The target is a MafI family immunity protein.

Target sequence: MDLLKQEYVANAVTLFDLRLSESEITIYLDCINFMLEYCSDEQINQSINQYIACMDKEELSWRRDDLLVLIKSIEHKDFIPDRYK

Starting minibinder sequence: SRYRKVARALKAAIRLTSSPDASAASFRAARKIVRRARNEFIDPDDPEDEELYRDAVAYLLSGSGNTKPVLKAALKVALRLSGDGDDDADLLSV

Backbone model:
Amino acid sequence: MDLLKQEYVANAVTLFDLRLSESEITIYLDCINFMLEYCSDEQINQSINQYIACMDKEELSWRRDDLLVLIKSIEHKDFIPDRYK
Amino acid sequence: SRYRKVARALKAAIRLTSSPDASAASFRAARKIVRRARNEFIDPDDPEDEELYRDAVAYLLSGSGNTKPVLKAALKVALRLSGDGDDDADLLSV
């Protein structure tokens, strides 16, 4: 993971532009899918609440879907686990 | 214009999250409204949309930080792009 750019927006939020490999993205997908499969909305809210207020499975699935779009766009899928092909 | 639709979504999000009675559901509804508007009406590959897209993403990915300045900044950009700046001065002042 490499930092390409960092921006401070509206004097409130820092955004990071990052370079990630396909394997790093699949690690994050595995983490999110574990939470979606094994956690309740209450457990997700309690564990993430301090960073993103009032998180639930629907919002967590938005982040999964964004990462899935990236993985599905890859032309050469030799290092993509079958569960994401 | 599509920017009027984005401005409408941002106004709704500001109203939902600025109420003294805003609940967890209000903050989720606001994020849902803005996410839908971003997906439907903001093109990340259009240079004209760059600032608006960045502000929408900053709002949607912000954690427990102060999200109100980001929503207001995004609304100012959407109003500028739509050409309808005068109607919403009251929301920008809140």
């Amino acid at each position: 993971m490499d930092l390409l750019k960092q921006e401070y927006v509206a004097n409130a939020v820092t955004l990071f532009d990052l370079r990630l490999s396909e394997s790093e993205i699949t690690i994050y997908l595995d983490c999110i899918n574990f939470m979606l499969e094994y956690c309740s909305d209450e457990q997700i809210n309690q564990s993430i609440n301090q960073y993103i207020a009032c998180m639930d499975k629907e919002e967590l699935s938005w982040r999964r879907d964004d990462l899935l779009v990236l993985i599905k766009s890859i032309e050469h899928k030799d290092f993509i686990p079958d569960r994401y092909k | 214009s599509r920017y009027r639709k984005v401005a409408r979504a941002l106004k709704a999000a500001i109203r939902l999250t600025s109420s003294p009675d805003a609940s967890a559901a209000s903050f989720r509804a606001a994020r849902k409204i803005v996410r839908r508007a971003r997906n439907e009406f903001i093109d990340p590959d259009d240079p004209e949309d760059e600032e608006l897209y960045r502000d929408a993403v900053a709002y949607l990915l912000s954690g427990s930080g102060n999200t109100k300045p980001v929503l207001k900044a995004a609304l100012k950009v959407a109003l500028r792009l739509s050409g309808d700046g005068d109607d919403d001065a009251d929301l920008l002042s809140v």

All structures and effects here are computed rather than measured, with each effect judged by comparing predicted interfaces.

Trial 1 makes two edits to the starting binder, lysine 32 to arginine and alanine 73 to valine. Lys32, in helix 2, forms a salt bridge with the target's Glu58 and lies against its Trp62, while Ala73, in helix 4, only grazes the target's Ala10. The variant is predicted to bind worse, so the starting design remains the parent, the design on which new edits are made. No reliable pose emerges. Arginine keeps the charge, so its broader tip or the added bulk of valine may be responsible.

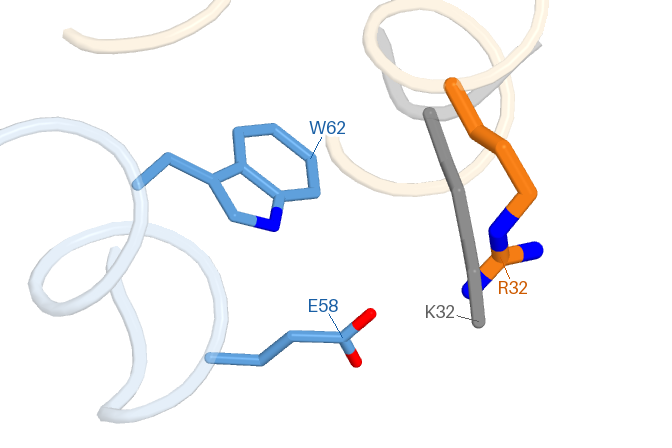
Lysine 32 to arginine, overlaid on the parent's pose near target Glu58 and Trp62, with the old side chain gray, the new one orange and target residues blue. Dashes in these pictures mark polar contacts in a single prediction; the text goes by what most predictions agree on, which may be fewer bonds.

Trial 2 changes arginine 28 to tyrosine, lysine 32 to glutamate and leucine 60 to valine. Arg28, in helix 2, touches the target's Cys54 and pairs with its Asp56, and Lys32 pairs with its Glu58. Leu60, in helix 3, hydrogen bonds through its backbone to the target's Arg63. Predicted binding is worse, and the parent stays. The complex is too uncertain to read, but removing two positive charges and adding a negative one plausibly suits this acidic patch poorly.

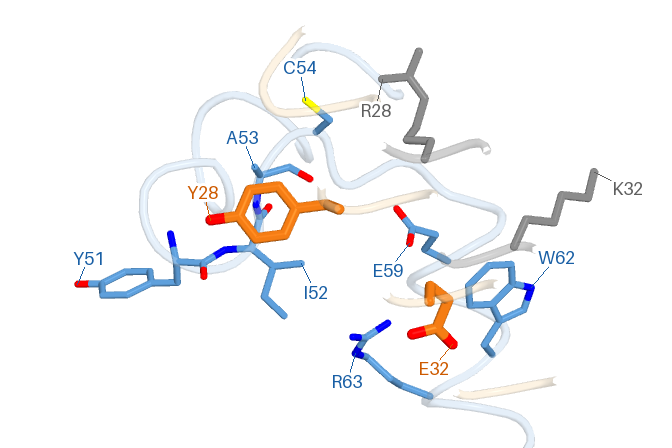
Arginine 28 to tyrosine and lysine 32 to glutamate, overlaid on the parent's pose near target Cys54, Glu59 and Trp62.

Trial 3 combines alanine 24 to glutamine with lysine 32 to tyrosine. Ala24, in helix 2, rests on the target's Cys54, and Lys32 still meets its Glu58 and Trp62. This pair is also predicted to bind worse and is dropped. There is no dependable pose, though tyrosine cannot replace a salt bridge and glutamine may crowd the site that alanine fills.

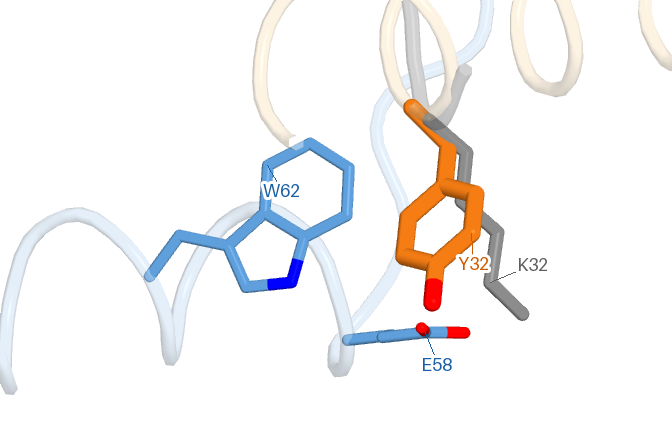
Lysine 32 to tyrosine, overlaid on the parent's pose beside target Glu58 and Trp62.

Trial 4 changes arginine 28 to lysine and glycine 63 to proline. Arg28 contacts the target's Cys54 and Asp56, while Gly63, in the loop after helix 3, brushes its Tyr51 and Ile52. The variant is predicted to bind better and becomes the parent. Lys28 forms salt bridges with the target's Asp56 and Glu58 and lies against its Glu58 and Glu59. Pro63 makes no lasting contact. The binder's Ser62 and Val70 leave the target's Val13, and Val70 moves onto its Ala10. Lysine may fit the acidic cluster more neatly, or proline may stiffen the loop.

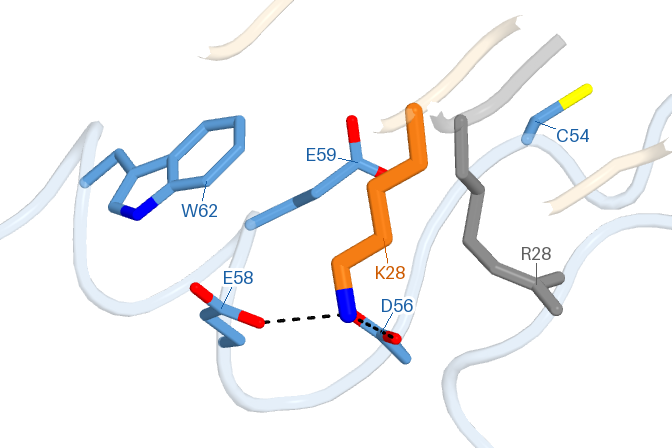
Arginine 28 to lysine, with target Cys54, Asp56, Glu58, Glu59 and Trp62.

Trial 5 brings together arginine 31 to asparagine, glutamate 50 to glutamine and leucine 61 to phenylalanine. Arg31, in helix 2, pairs with the target's Glu59. In helix 3, Glu50 has no regular partner and Leu61 just reaches the target's Arg63. The prediction is for worse binding, and the edits are discarded. The variant has no trustworthy pose. Short, neutral asparagine cannot keep the salt bridge, which is one possible cause among the three edits.

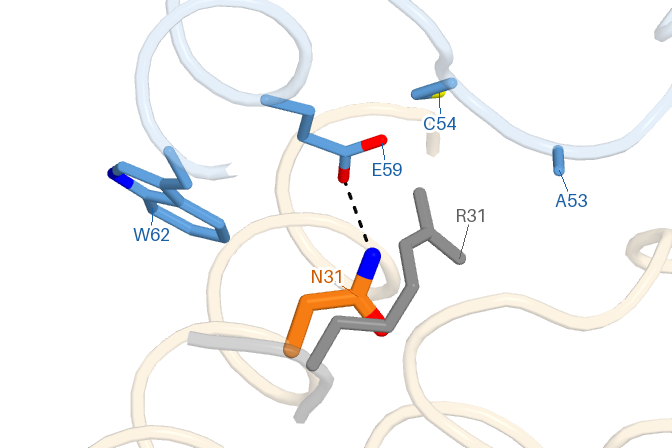
Arginine 31 to asparagine, with target Ala53, Cys54, Glu59 and Trp62.

Trial 6 changes arginine 54 to tyrosine and valine 70 to methionine. Arg54, in helix 3, faces the target's strands, pairing with Glu7 and Asp17, touching Leu15 and sitting near the like-charged Lys5. Val70, in helix 4, rests on the target's Ala10. The parent is kept, as the variant is predicted to bind worse. Its placement is uncertain, but tyrosine's lack of a charge for the acidic residues could explain the result, as could methionine's length.

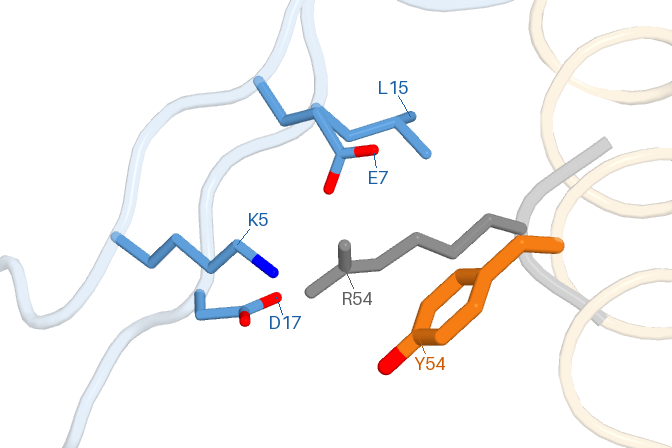
Arginine 54 to tyrosine, with target Lys5, Glu7, Leu15 and Asp17.

Trial 7 pairs arginine 35 to lysine with serine 62 to phenylalanine. Arg35, in helix 2, lies on the target's Trp62, hydrogen bonds to that residue's backbone and forms a salt bridge with its Asp66. The binder's Ser62, in the loop, skims the target's Val13. Binding is predicted to be worse, so neither edit is kept. No clear pose results. Lysine retains the charge but lacks arginine's flat, hydrogen-bonding tip, and phenylalanine may be too large for the loop.

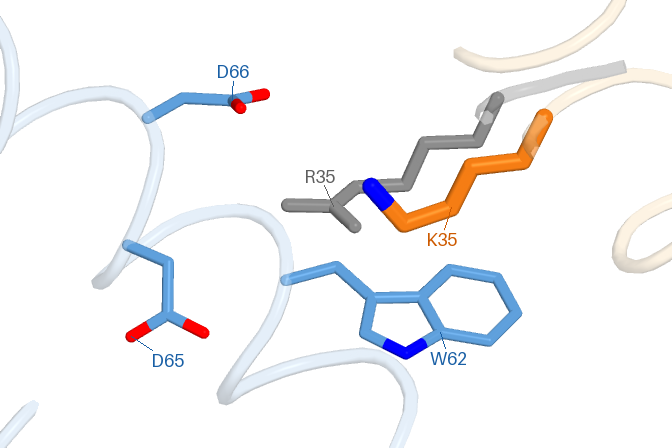
Arginine 35 to lysine, with target Trp62, Asp65 and Asp66.

Trial 8 changes lysine 28 to serine and arginine 38 to tyrosine, both in helix 2. Lys28 pairs with the target's Asp56 and Glu58, and Arg38 with its Asp66. The variant is predicted to bind worse and is set aside. Ser28 touches the target's Cys54 and hydrogen bonds to its Glu59, while Tyr38 finds no stable partner. The binder's Lys32 picks up the target's Asp56, but this apparently does not make up for the lost charges.

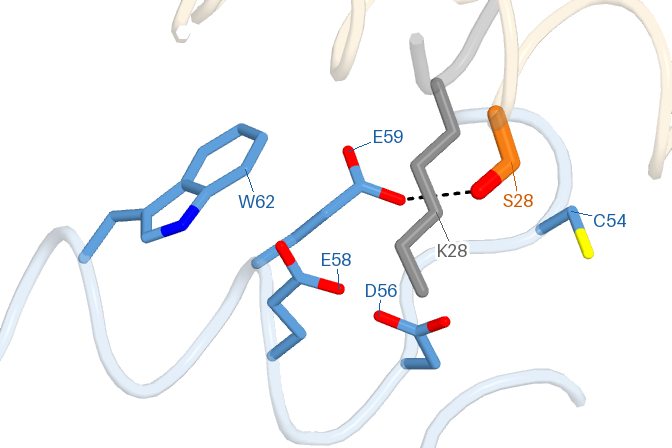
Lysine 28 to serine, with target Cys54, Asp56, Glu58, Glu59 and Trp62.

Trial 9 makes the edits valine 34 to threonine, in helix 2, and serine 64 to proline, in the loop. Neither old residue holds a consistent contact in the parent. Predicted binding is better, and both edits carry forward. Thr34 still has no partner, but Pro64 settles on the target's Ala53. The binder's Arg31 now hydrogen bonds to the backbone of that alanine, and its Asn66 touches the target's Ala12 and bonds to its backbone, while Val70 leaves the target's Ala10. A second consecutive proline may hold the loop in a useful shape, although threonine's share is unknown.

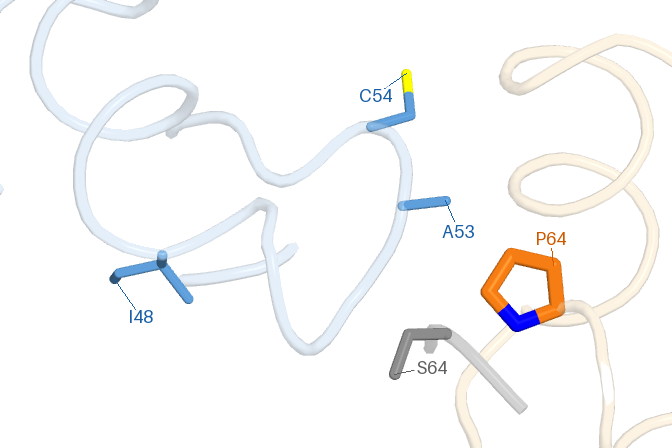
Serine 64 to proline, with target Ile48, Ala53 and Cys54.

Trial 10 changes lysine 28 to glutamine and leucine 60 to glutamine. Lys28 pairs with the target's Asp56 and Glu58 and touches its Cys54 and Glu59, while Leu60's backbone bonds to its Arg63. The result is worse predicted binding, and the parent stands. Gln60 keeps the backbone bond, which needs no particular side chain. Gln28 still touches Cys54 but offers only a hydrogen bond to Asp56, probably a poor trade for salt bridges. The binder's Arg35 also ends up near the target's like-charged Arg63.

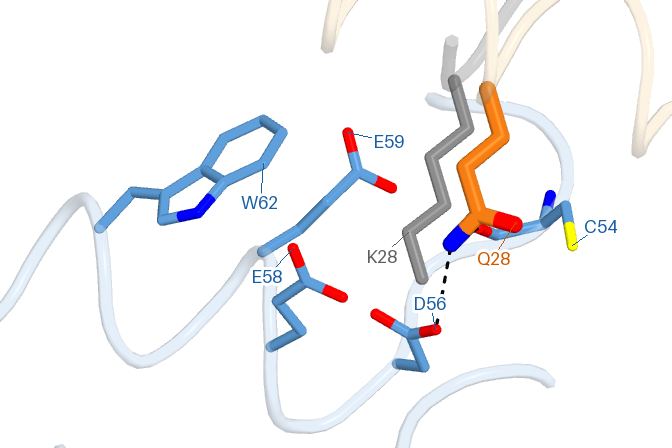
Lysine 28 to glutamine, with target Cys54, Asp56, Glu58, Glu59 and Trp62.

Trial 11 combines lysine 28 to glutamate with arginine 35 to methionine. Lys28 sits among the target's Asp56, Glu58 and Glu59, and Arg35 engages its Trp62 and Asp66. This variant is predicted to bind far worse and goes no further. It yields no credible pose. Glutamate would likely be repelled by the acidic cluster, and methionine, though it could lie against a tryptophan, cannot pair with an aspartate.

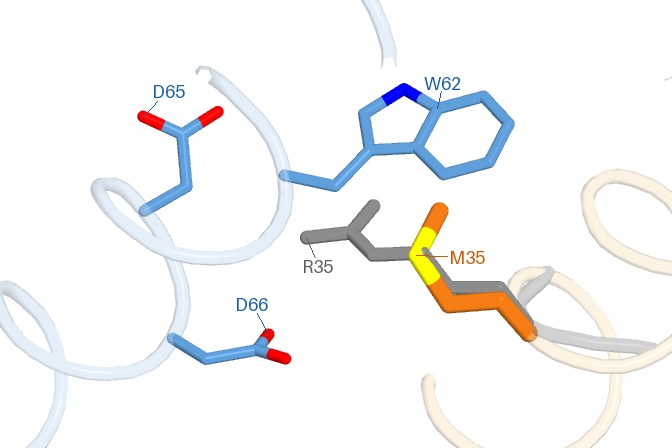
Arginine 35 to methionine, overlaid on the parent's pose near target Trp62, Asp65 and Asp66.

Trial 12 changes lysine 28 to asparagine and leucine 60 to valine. The lysine pairs with the target's Asp56 and Glu58, and the leucine's backbone meets its Arg63. Predicted binding is much worse, leaving the parent in place. No pose can be trusted. Serine and glutamine at position 28 came with smaller losses, so the missing charge may not be the whole story. Valine, which favors helices less than leucine does, could add to the cost.

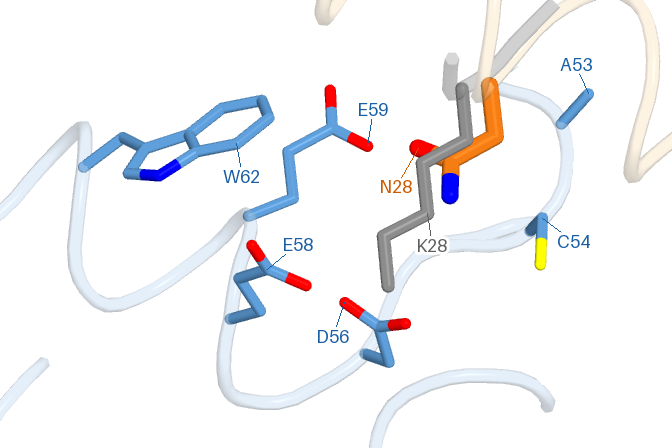
Lysine 28 to asparagine, with target Cys54, Asp56, Glu58, Glu59 and Trp62.

Trial 13 changes arginine 35 to leucine and arginine 38 to glutamine. Both arginines pair with the target's Asp66, and Arg35 also lies on its Trp62. The pair is predicted to bind far worse and is not kept. The complex is unresolved, but the edits remove both positive partners of Asp66, which suggests that this end of helix 2 depends on charge.

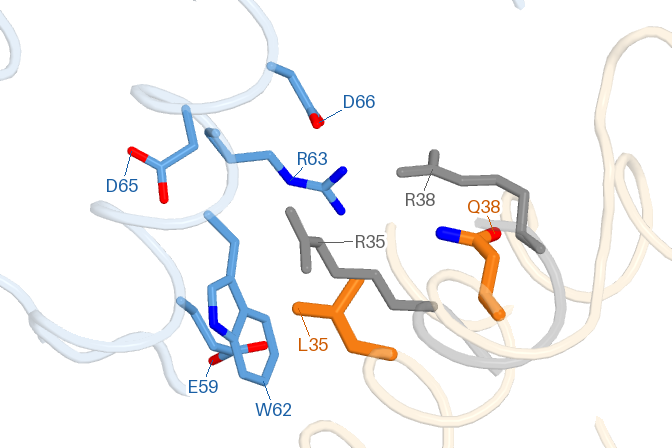
Arginine 35 to leucine and arginine 38 to glutamine, with target Trp62, Arg63, Asp65 and Asp66.

Trial 14 joins arginine 54 to alanine with proline 64 to glycine. Arg54 pairs with the target's Glu7 and Asp17 and touches its Leu15, while Pro64 rests on its Ala53. Far worse binding is predicted, and the parent is retained. Ala54 hardly reaches Leu15, and Gly64 only brushes the target's Gln50, Tyr51 and Ile52. The binder's Asn66 lets go of the target's Ala12, although Val70 returns to its Ala10. Lost salt bridges and a looser loop are both plausible causes.

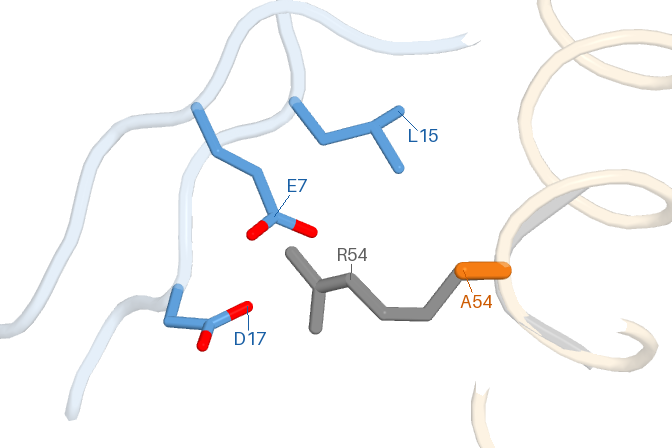
Arginine 54 to alanine, with target Glu7, Leu15 and Asp17.

Trial 15 changes lysine 28 to valine and arginine 35 to glutamate. Lys28 pairs with the target's Asp56 and Glu58, and Arg35 with its Asp66, beside Trp62. The variant is predicted to bind much worse and is dropped. It has no reliable pose. Valine offers the acidic cluster no charge, and glutamate would probably turn the attraction to Asp66 into repulsion.

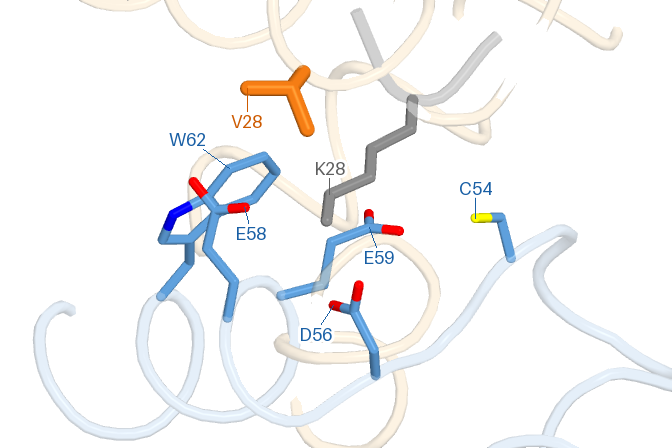
Lysine 28 to valine, overlaid on the parent's pose near target Asp56, Glu58, Glu59 and Trp62.

Trial 16 makes the edits aspartate 55 to tyrosine and asparagine 66 to lysine. Asp55, in helix 3, grazes the target's Val9. Asn66, in the loop, touches the target's Ala12 and hydrogen bonds to its backbone. This variant is predicted to bind better and takes over as the parent. Tyr55 lies on the target's Val9 and Ala10, while Lys66 barely reaches Ala12. The binder's Ala24 and Lys28 gain the target's Met55, and Lys28 also meets its Trp62. Arg31 loses its bond to the target's Ala53, and Lys32 its salt bridge to Glu58. An aromatic ring probably suits the nonpolar strand surface better than a carboxylate, though the edits are not tested separately.

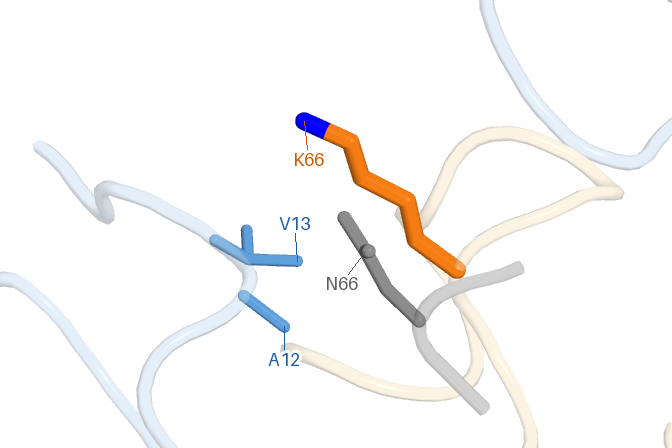
Asparagine 66 to lysine, with target Ala12 and Val13.

Trial 17 changes serine 1 to glycine, leucine 61 to glycine and serine 62 to alanine. Ser1 has no steady partner, Leu61 rests on the target's Ile52, and Ser62 makes a backbone-to-backbone hydrogen bond with its Ala53. Predicted binding is better, and all three edits are kept. Gly1 remains free, Gly61 only skims the target's Ile52 and Arg63, and Ala62 preserves the backbone bond. The binder's Lys66 settles onto the target's Ala12, while Ala58 leaves its Val9. These contacts do not clearly explain the gain, though smaller residues may ease the turn into the loop.

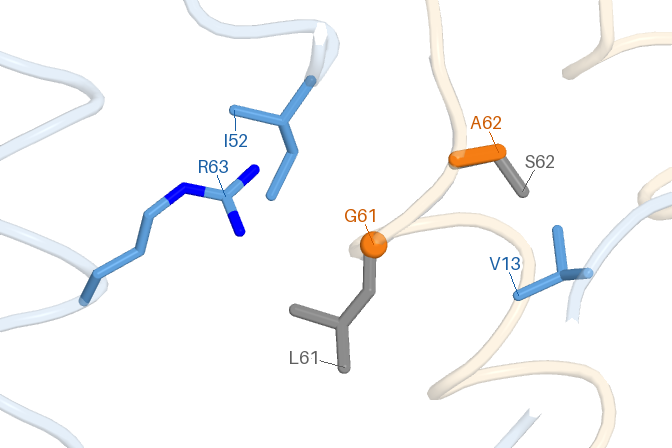
Serine 62 to alanine and leucine 61 to glycine, with target Val13, Ile52 and Arg63.

That variant is the best design overall, with a confidently modelled interface, and is predicted to bind far better than the start. It carries the edits of trials 4, 9, 16 and 17.

Final sequence: GRYRKVARALKAAIRLTSSPDASAASFKAARKITRRARNEFIDPDDPEDEELYRYAVAYLGAPPGKTKPVLKAALKVALRLSGDGDDDADLLSV

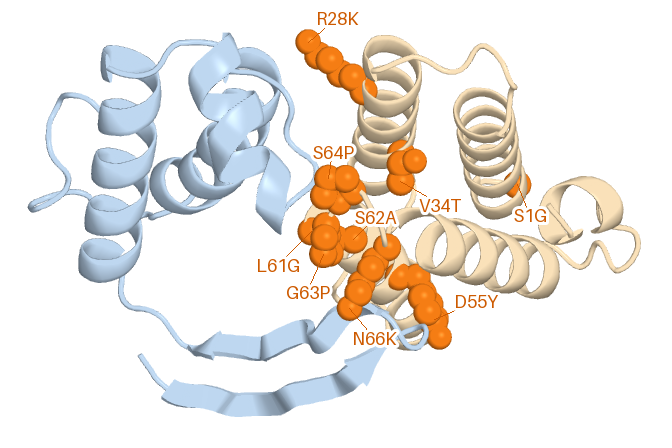
The whole final complex, with the target pale blue, the binder pale orange and side chains that differ from the start as orange spheres.

Against this target, the predictions favor a row of long, positive side chains on the binder's helix 2. Lys28 pairs with the target's Asp56 and Glu58, Arg31 with Glu59, Lys32 with Glu58, and Arg35 and Arg38 with Asp66, while Lys28, Lys32 and Arg35 also lie against the target's Trp62. On helix 3, they favor Arg54 for the target's Glu7 and Asp17, with Tyr55 and Ala58 covering the nonpolar strand residues Val9, Ala10, Val13 and Leu15. Around the loop, the favored pattern is small residues at binder positions 61 and 62 followed by prolines at 63 and 64, with backbone bonds from positions 60 and 62 to the target's Arg63 and Ala53.

The predictions argue against neutral or acidic replacements at the binder's positive positions, and against phenylalanine at 61 or 62. Even exchanging lysine and arginine needs care, since that swap accompanies a predicted gain at 28 but losses at 32 and 35. Every trial combines edits, so these preferences are inferences, and they are best supported at positions 28, 32 and 35, where several variants point the same way.